How does a binder grip the edge of a strand whose side chains switch from acidic to basic to greasy within a few residues? That is the problem posed by this site on Csn2, a type II-A CRISPR-associated protein from Eubacterium. The exposed backbone offers hydrogen bonds to a partner strand, but nearby aspartates, an arginine and a lysine demand matching charges, and between them lie cysteine, leucine, isoleucine and valine.

No measured affinities support what follows: structures and binding outcomes alike are computed predictions.

Target sequence: MRLVNSRYGINIEFRENEINTLIVEKPEFLTDVVQNIMKQIEGEEGDFVLSDNTSIKIDKDVVFIVNPFAIDFNNKKIINRLYEQLSDVGNDYIQEYNQINSSIVNTLDKITNQVSYNNITYNLEFEWKSLYKLYNVRIDDNCSSLFERIDEYIKILSNVYHSRLVVFLNLKDYLSMEQIQNLKQSCFYYKMHVLLIESVERYKSNQENIFVIDKDRCLIVK

Starting binder sequence: GFEDALEELIETFPRIDRLELRIDREGDGDDEIVTLRLFVEVGGEEATMQKVVRPADDDAINRAFELLLEKFLDEYDYVKDHKFDDDDDDDDN

The predicted pose of the binder on its target:
């Protein structure tokens, strides 16, 4: 897996059990880098190219966590993916589907016959996803610390969404060197790569590769 | 040109194990991008410093080279503490 941006000369190869950290010292350049990643995650065009030997895509395989305090285990993208996976399993429950659907339609018939309107109509079949929405099927969030919250979110991204790269902004403001090492190990276990984007150089942990874009837009690789 | 400046630094400062410039050109015409890469080895430590030049004109390339040298000398200021003595053949005059 390789991330390239020719505007800044970025060329990062992601290896297992390593963290890559991109330090962007000038606010103008940091803003540009962050905005490009955000746009490309939403499917818009930008200056970054992510590639490997497979069909990897920024809008499918990358998550950018700008504010770890605002991690939402049930955001629209995760819930949609969860409901797709649950529906694939639900399609094997044909008898249960037919029993539920018949009960709903029979009840709708009884209810709609109690009102004076002449031309009430409704669909005769439901989709599994509609049932999951009706019962607010969701992932429970009960973490007690910021690191535990991030660690649990990594598991969700890997298992539910199959993300392959997680990107953080200024994570070293909130996590110690030991916690960054634990994050690296967790991401390695869940087969995810890590990119840290930082505005200032702080500590360097073991097996961390540092890339600095300085105020003159020079790239320094340490 | 650039190679002579780098060779002079290597000859002057014994702690510099490698100081090598590579120039890569991509694209054509007005869309040409030139990347200068300075490969550094000092005291067992390795680094690369690079500058992307766009548009690629000779003045911009020269300024990029000078900028990379300045950053090298700023980052590795301690190499100045260990200098070859050009005239150290006769200590007892």
């Amino acid at each position: 897996m390789r991330l390239v941006n020719s505007r800044y000369g970025i060329n990062i190869e992601f290896r297992e059990n390593e963290i890559n950290t991109l330090i962007v010292e000038k606010p103008e350049f940091l803003t540009d880098v962050v905005q490009n990643i955000m746009k490309q995650i939403e499917g818009e065009e930008g200056d970054f190219v992510l590639s490997d030997n497979t069909s990897i895509k920024i809008d499918k395989d990358v998550v950018f966590i700008v504010n770890p305090f605002a991690i939402d285990f049930n955001n629209k993208k995760i819930i949609n993916r969860l409901y797709e996976q649950l529906s694939d399993v639900g399609n094997d429950y044909i008898q249960e589907y037919n029993q539920i659907n018949s009960s709903i339609v029979n009840t709708l018939d009884k209810i709609t016959n109690q009102v004076s309107y002449n031309n009430i109509t409704y669909n005769l079949e439901f989709e599994w996803k509609s049932l999951y929405k009706l019962y607010n099927v969701r992932i429970d969030d009960n973490c007690s610390s910021l690191f535990e919250r991030i660690d649990e979110y990594i598991k969700i991204l890997s298992n539910v969404y199959h993300s392959r790269l997680v990107v953080f902004l200024n994570l070293k403001d909130y996590l110690s060197m030991e916690q960054i090492q634990n994050l690296k190990q967790s991401c390695f276990y869940y087969k995810m790569h890590v990119l840290l984007i930082e505005s200032v150089e702080r500590y360097k942990s073991n097996q961390e590769n540092i890339f600095v874009i300085d105020k003159d837009r020079c790239l320094i690789v340490k | 040109g650039f190679e002579d400046a780098l060779e002079e630094l290597i000859e002057t400062f014994p702690r510099i194990d490698r100081l090598e410039l590579r120039i890569d050109r991509e694209g054509d015409g007005d869309d040409e991008i030139v990347t200068l890469r300075l490969f550094v080895e000092v005291g067992g430590e390795e680094a690369t410093m690079q500058k992307v030049v766009r548009p690629a004109d000779d003045d911009a390339i020269n300024r990029a080279f000078e900028l990379l040298l300045e950053k090298f000398l700023d980052e590795y200021d301690y190499v100045k503490d260990h200098k070859f003595d050009d005239d150290d053949d006769d200590d007892d005059n």

The starting minibinder lays its third strand along the target's Leu219 to Val221, while its second helix covers Asp214, Asp216 and Cys218. This design is the first incumbent, and each step is compared with the incumbent of the moment.

## Step 1: Arg54 and Lys71

What follows from tryptophan in place of Lys71, on helix 2, together with phenylalanine in place of Arg54, in a loop? Lys71 forms salt bridges with the target's Asp214 and Asp216 and packs against Cys218. Arg54 has no steady target contact.

Result: The pair ranks far lower, and the incumbent stays. The model finds no reliable placement for the new side chains. Tryptophan carries no positive charge to answer the two aspartates, which probably contributes.

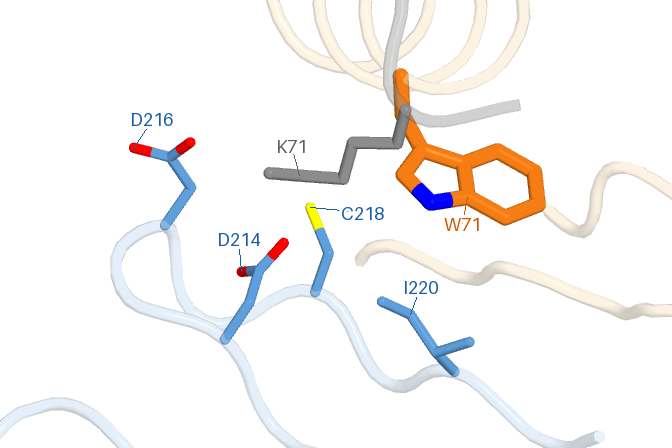
Close-up of tryptophan (orange) in place of the binder's Lys71 (gray), with the target's Asp214, Asp216, Cys218 and Ile220 in blue. Dashes in these pictures mark polar contacts in a single prediction; the text counts only contacts that most of the models share.

## Step 2: Met49 and Val52

How does the complex respond to isoleucine in place of Met49 and proline in place of Val52? Met49, on strand 3, packs on the target's Ile220. Val52, in the loop that follows, only grazes target residues Ser6 to Gly9.

Result: By the model, this version is less likely to bind, so the incumbent stays. Ile49 still packs on Ile220, and Pro52 now rests on the target's Tyr8. These contacts do not explain the drop.

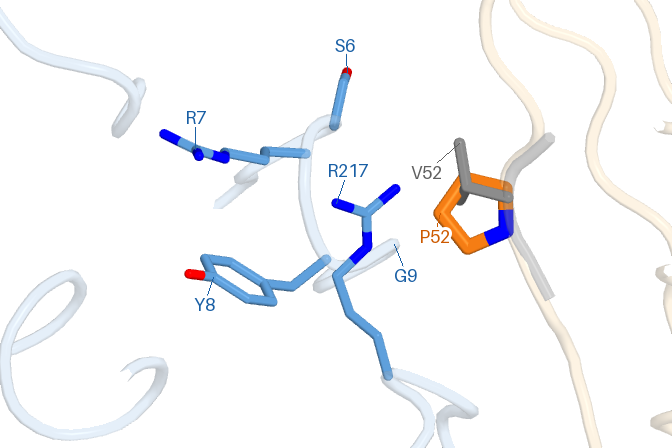
Close-up of proline in place of the binder's Val52, with the target's Ser6, Arg7, Tyr8, Gly9 and Arg217.

## Step 3: Leu6 and Val52

What if proline in place of Val52 is paired instead with valine in place of Leu6? Leu6 sits on helix 1 without steady target contact, and Val52 has only its loose touches on Ser6 to Gly9.

Result: The change is expected to hurt, and the incumbent is kept. Val6 remains out of contact, while Pro52 shifts to a faint touch on the target's Arg217. Again the contacts give no clear reason.

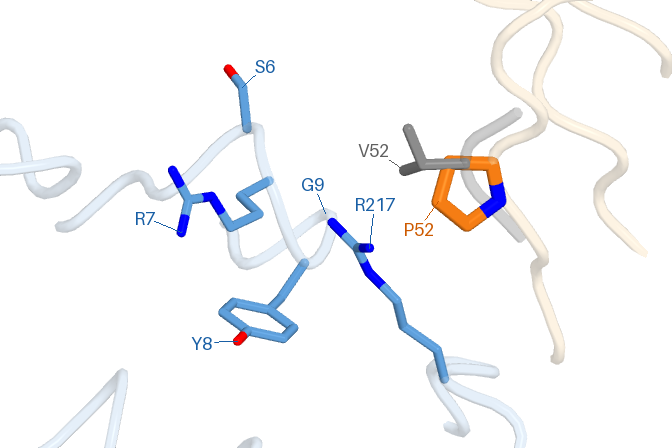
Close-up of proline in place of the binder's Val52, with the target's Ser6, Arg7, Tyr8, Gly9 and Arg217.

## Step 4: Lys51, Arg54, Leu68 and Glu75

Where do four changes lead: arginine in place of Lys51, lysine in place of Arg54, tryptophan in place of Leu68 and aspartate in place of Glu75? Loop residue Lys51 hydrogen-bonds to the backbone of the target's Asp216 and packs on Cys218, but lies close to the like-charged Arg217. On helix 2, Leu68 brushes Cys218 and Glu75 brushes Lys222. Arg54 makes no steady contact.

Result: The set is predicted to destabilize the complex severely; the incumbent holds. No trustworthy pose emerges. Tryptophan's bulk at 68 may be hard to fit, but the four changes cannot be separated.

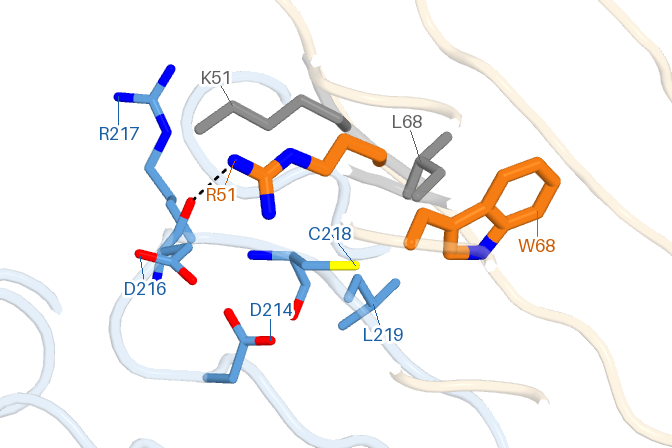
Close-up of arginine in place of the binder's Lys51 and tryptophan in place of Leu68, with the target's Asp214, Asp216, Arg217, Cys218 and Leu219.

## Step 5: Gln50, Val52, Lys71 and Glu75

Can the interface take glutamate in place of Gln50, phenylalanine in place of Val52, arginine in place of Lys71 and glutamine in place of Glu75? Gln50, on strand 3, pairs with Leu219 through its backbone and packs on it, while its side chain hydrogen-bonds to the backbone of the target's Gly9. Lys71 holds the two aspartates, and Val52 and Glu75 touch the target only lightly.

Result: Much less likely to bind, by the model, so nothing is carried forward. The predicted placement is unreliable. Arg71 keeps the positive charge, so lost charge there is not the explanation, and the culprit stays unidentified.

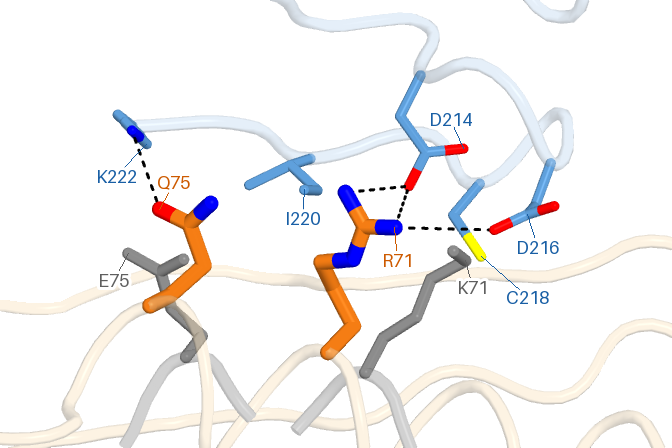
Close-up of arginine in place of the binder's Lys71 and glutamine in place of Glu75, with the target's Asp214, Asp216, Cys218, Ile220 and Lys222.

## Step 6: Met49 and Lys51

What do valine in place of Met49 and tryptophan in place of Lys51 do together? Met49 packs on Ile220. Lys51 bonds to the backbone of Asp216 and packs on Cys218, with Arg217 close by.

Result: This version ranks far lower than the incumbent, which stays. The model cannot place either new residue with confidence. Tryptophan's size in the loop is a possible cause, though valine's share is unknown.

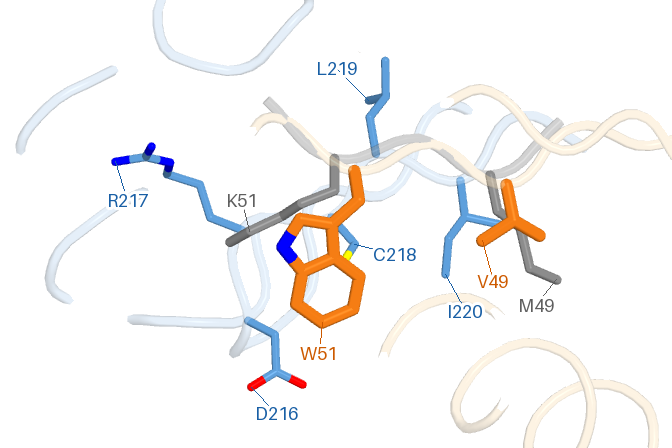
Close-up of tryptophan in place of the binder's Lys51 and valine in place of Met49, laid onto the earlier design's pose, with the target's Asp216, Arg217, Cys218, Leu219 and Ile220.

## Step 7: Glu46, Ala47, Gln50 and Leu67

How does the site receive valine in place of Glu46, serine in place of Ala47, lysine in place of Gln50 and lysine in place of Leu67? Glu46 and Ala47, on strand 3, lightly touch the target's Lys222 and Val221. Gln50 has its bonds to Leu219 and Gly9, and Leu67, on helix 2, packs on Asp216 and Cys218.

Result: The four are expected to hurt binding badly, and the incumbent remains. Their contacts cannot be read with confidence. Lys67 gives up leucine's nonpolar surface, which may weaken the packing beside Cys218.

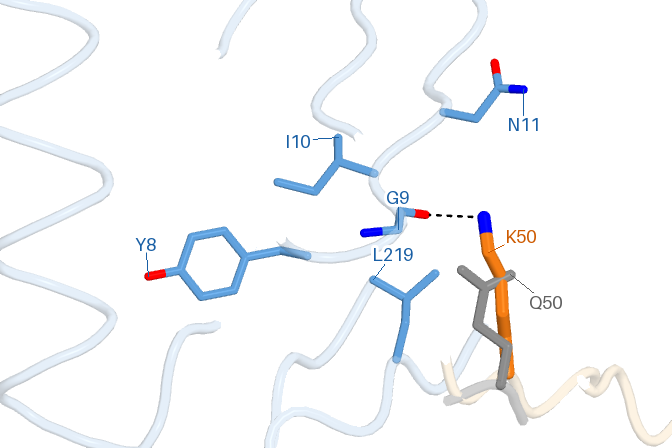
Close-up of lysine in place of the binder's Gln50, with the target's Tyr8, Gly9, Ile10, Asn11 and Leu219.

## Step 8: Arg54 and Lys71

And phenylalanine in place of Lys71, with aspartate in place of Arg54? Lys71 still bridges Asp214 and Asp216, and Arg54 still touches nothing steadily.

Result: A large predicted loss of stability leaves the incumbent in place, with no dependable pose. As with tryptophan, phenylalanine is neutral where the target presents two negative charges, a likely handicap.

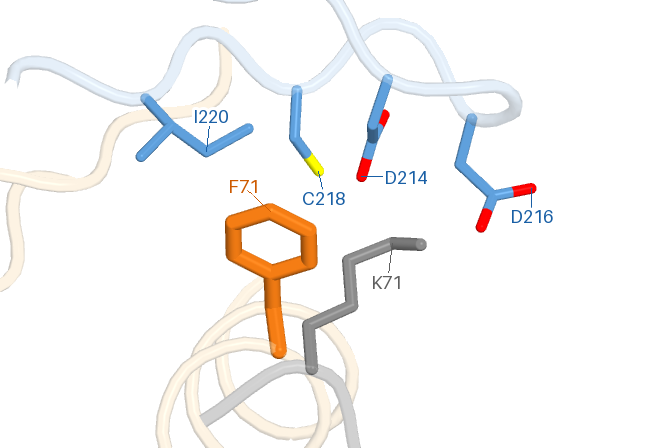
Close-up of phenylalanine in place of the binder's Lys71, with the target's Asp214, Asp216, Cys218 and Ile220.

## Step 9: Glu46, Gln50, Lys51 and Leu67

What comes of proline in place of Glu46, methionine in place of Gln50, arginine in place of Lys51 and glutamate in place of Leu67? Glu46 grazes Lys222, Gln50 bonds to Leu219 and Gly9, Lys51 reaches the backbone of Asp216, and Leu67 packs on Asp216 and Cys218.

Result: By the model, binding becomes far less likely, and the incumbent stays. The pose is too uncertain to interpret. Glu67 would bring a negative charge near Asp216, a plausible but unisolated problem.

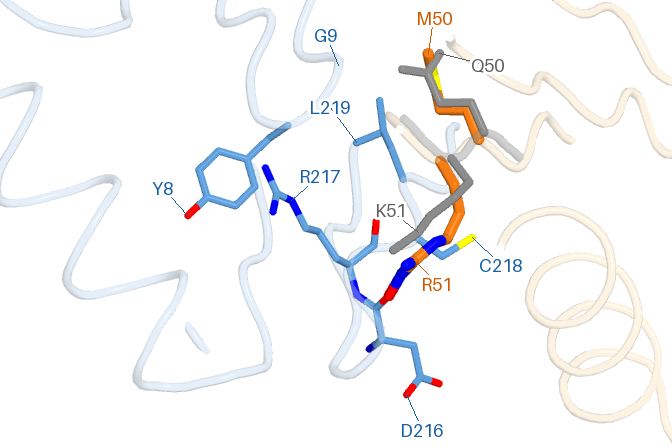
Close-up of methionine in place of the binder's Gln50 and arginine in place of Lys51, with the target's Tyr8, Gly9, Asp216, Arg217, Cys218 and Leu219.

## Step 10: Thr48, Lys51, Glu75 and Tyr78

What is the effect of serine in place of Thr48, glycine in place of Lys51, tyrosine in place of Glu75 and glutamate in place of Tyr78? Thr48 pairs with the target's Val221, backbone to backbone. Lys51 bonds to Asp216's backbone near Arg217, Glu75 skims Lys222, and Tyr78, farther along helix 2, has no steady contact.

Result: The set ranks higher and becomes the new incumbent. Ser48 keeps the backbone bond, Gly51 makes no steady contact, and Tyr75 packs on Lys222. Glu78 forms a salt bridge with Lys222, though it also sits near the like-charged Glu201. Gln50 loses its side-chain bond to Gly9. The new opposite-charge pair probably helps, but no single change can claim the gain.

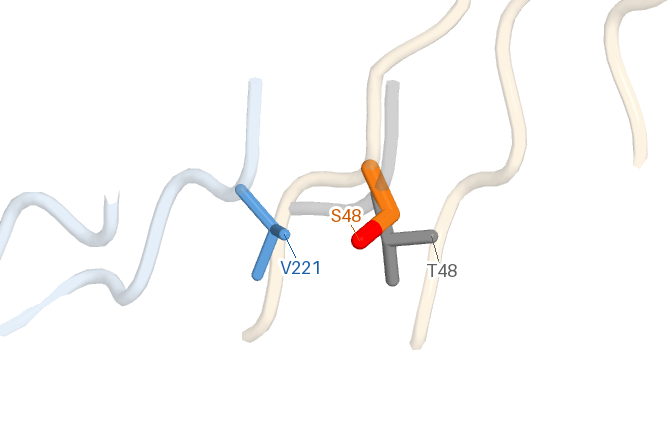
Close-up of serine in place of the binder's Thr48, with the target's Val221.

## Step 11: Leu68 and Lys71

Starting from this new incumbent, how do methionine in place of Leu68 and leucine in place of Lys71 fare? Leu68 barely meets Cys218, while Lys71 bridges Asp214 and Asp216.

Result: The pair is predicted to destabilize the complex greatly and is dropped. No pose is reliable. Leucine cannot supply the charge that lysine offers the aspartates, which likely matters.

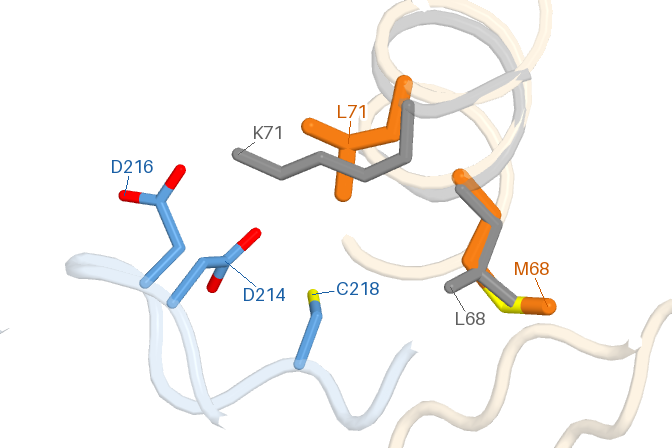
Close-up of leucine in place of the binder's Lys71 and methionine in place of Leu68, laid onto the earlier design's pose, with the target's Asp214, Asp216 and Cys218.

## Step 12: Leu67 and Glu78

What happens with isoleucine in place of Leu67 and histidine in place of Glu78? Leu67 packs on Asp216 and Cys218. Glu78 forms its salt bridge with Lys222, near Glu201.

Result: This version ranks far lower, so the incumbent stays. Ile67 keeps both of leucine's contacts, but His78 has no steady one. Losing the negative charge opposite Lys222 is a reasonable suspect.

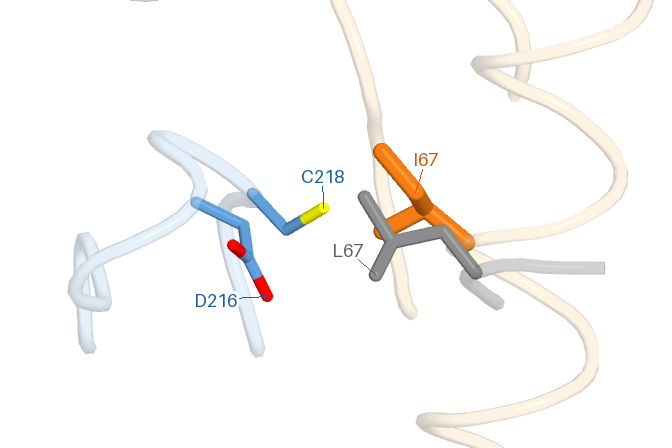
Close-up of isoleucine in place of the binder's Leu67, with the target's Asp216 and Cys218.

## Step 13: Met49 and Val52

How do isoleucine in place of Met49 and proline in place of Val52, the pair from step 2, behave in the present incumbent? Met49 packs on Ile220, and Val52 now has no steady contact.

Result: Here the pair is expected to help, and it becomes the new incumbent. Ile49 still packs on Ile220, and Pro52 gains packing on the target's Arg217, while Gln50 no longer packs on Leu219. The surrounding changes from step 10 evidently alter the outcome; the contacts do not show how.

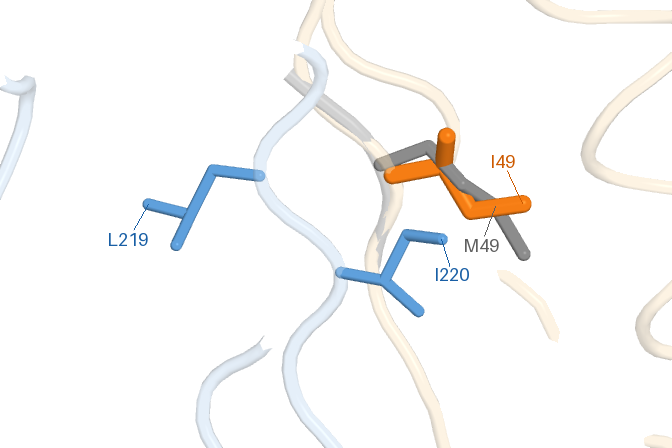
Close-up of isoleucine in place of the binder's Met49, with the target's Leu219 and Ile220.

## Step 14: Ile10 and Arg15

What do lysine in place of Ile10, on helix 1, and tyrosine in place of Arg15, in a loop, contribute? Neither original residue steadily touches the target.

Result: The model sees practically no difference, and the incumbent is retained. The new residues also stay clear of the target, which fits the flat outcome.

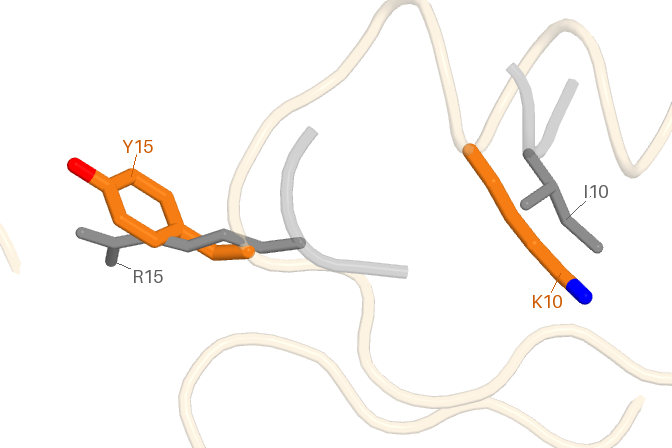
Close-up of lysine in place of the binder's Ile10 and tyrosine in place of Arg15; no target residue is close enough to be drawn.

## Step 15: Glu46, Ser48, Lys71 and Tyr75

What follows from arginine in place of Glu46, histidine in place of Ser48, glutamate in place of Lys71 and phenylalanine in place of Tyr75? Glu46 skims Val221 and Lys222, Ser48 holds its backbone bond to Val221, Lys71 bridges the two aspartates, and Tyr75 packs on Lys222.

Result: Binding is far less likely, by the model, and the incumbent stays. The predicted pose falls apart. Glu71 would set a negative charge against Asp214 and Asp216, probably a serious clash of charge, though three other changes accompany it.

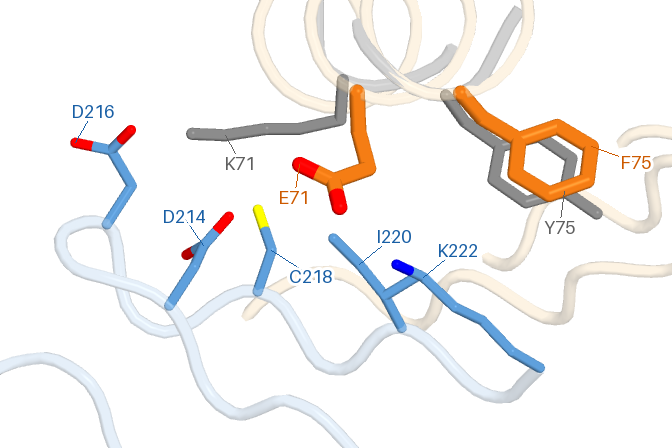
Close-up of glutamate in place of the binder's Lys71 and phenylalanine in place of Tyr75, laid onto the earlier design's pose, with the target's Asp214, Asp216, Cys218, Ile220 and Lys222.

## Step 16: Glu41 and Asp89

Do threonine in place of Glu41, on strand 2, and proline in place of Asp89, in a loop, alter the prediction? Both originals lie away from the target.

Result: The ranking is essentially unchanged, so the incumbent stands. Neither new residue makes a steady contact, consistent with positions outside the interface.

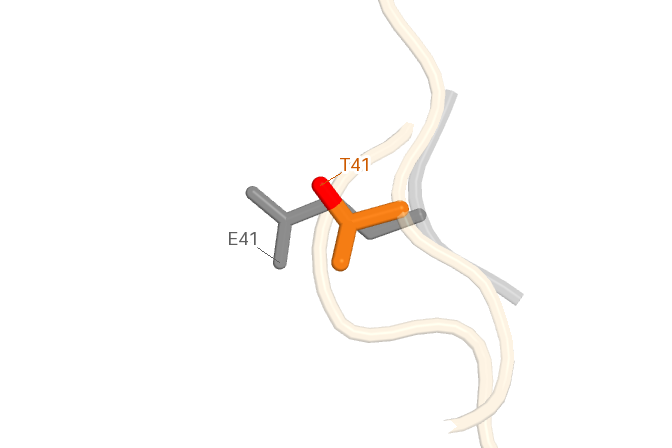
Close-up of threonine in place of the binder's Glu41; no target residue is close enough to be drawn.

## The best design

The overall best is the design from step 13, carrying Ser48, Ile49, Gly51, Pro52, Tyr75 and Glu78. It ranks far higher than the starting design, and its predicted interface is confident.

Final binder sequence: GFEDALEELIETFPRIDRLELRIDREGDGDDEIVTLRLFVEVGGEEASIQGPVRPADDDAINRAFELLLEKFLDYYDEVKDHKFDDDDDDDDN

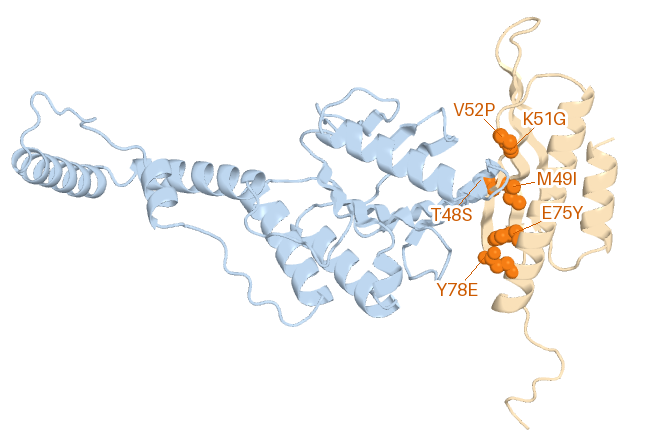
The whole final complex, target in pale blue and binder in pale orange, with the side chains that differ from the start shown as orange spheres.

## What this target wants from a binder

The predictions favor a strand that pairs with the target's backbone at Val221 and Leu219, through binder positions 48 and 50. Small serine or threonine serves at 48. Glutamine stays at 50, where every replacement came in a losing set, though its side-chain bond to Gly9 proves dispensable. Position 49 suits a nonpolar side chain against Ile220, with isoleucine in the best design.

On the helix, position 71 most clearly favors lysine, facing Asp214 and Asp216. Neutral and negative replacements all accompany large losses, and so does arginine, so charge may not be the whole story. Leucine is the safest choice at 67, beside Asp216 and Cys218. Around Lys222, the best design uses an aromatic tyrosine at 75 and a negative glutamate at 78, despite nearby Glu201.

In the loop, glycine at 51 arrives with a gain, whereas arginine and tryptophan appear only in losing sets. Proline at 52 depends on its surroundings: it accompanies losses in the starting design and a gain later.

What to avoid, then, is negative charge facing the aspartates, loss of the lysine at 71, and bulk in the loop at 51. Changes far from the interface offer little. Because every step combines changes, these remain preferences to test, not proven rules.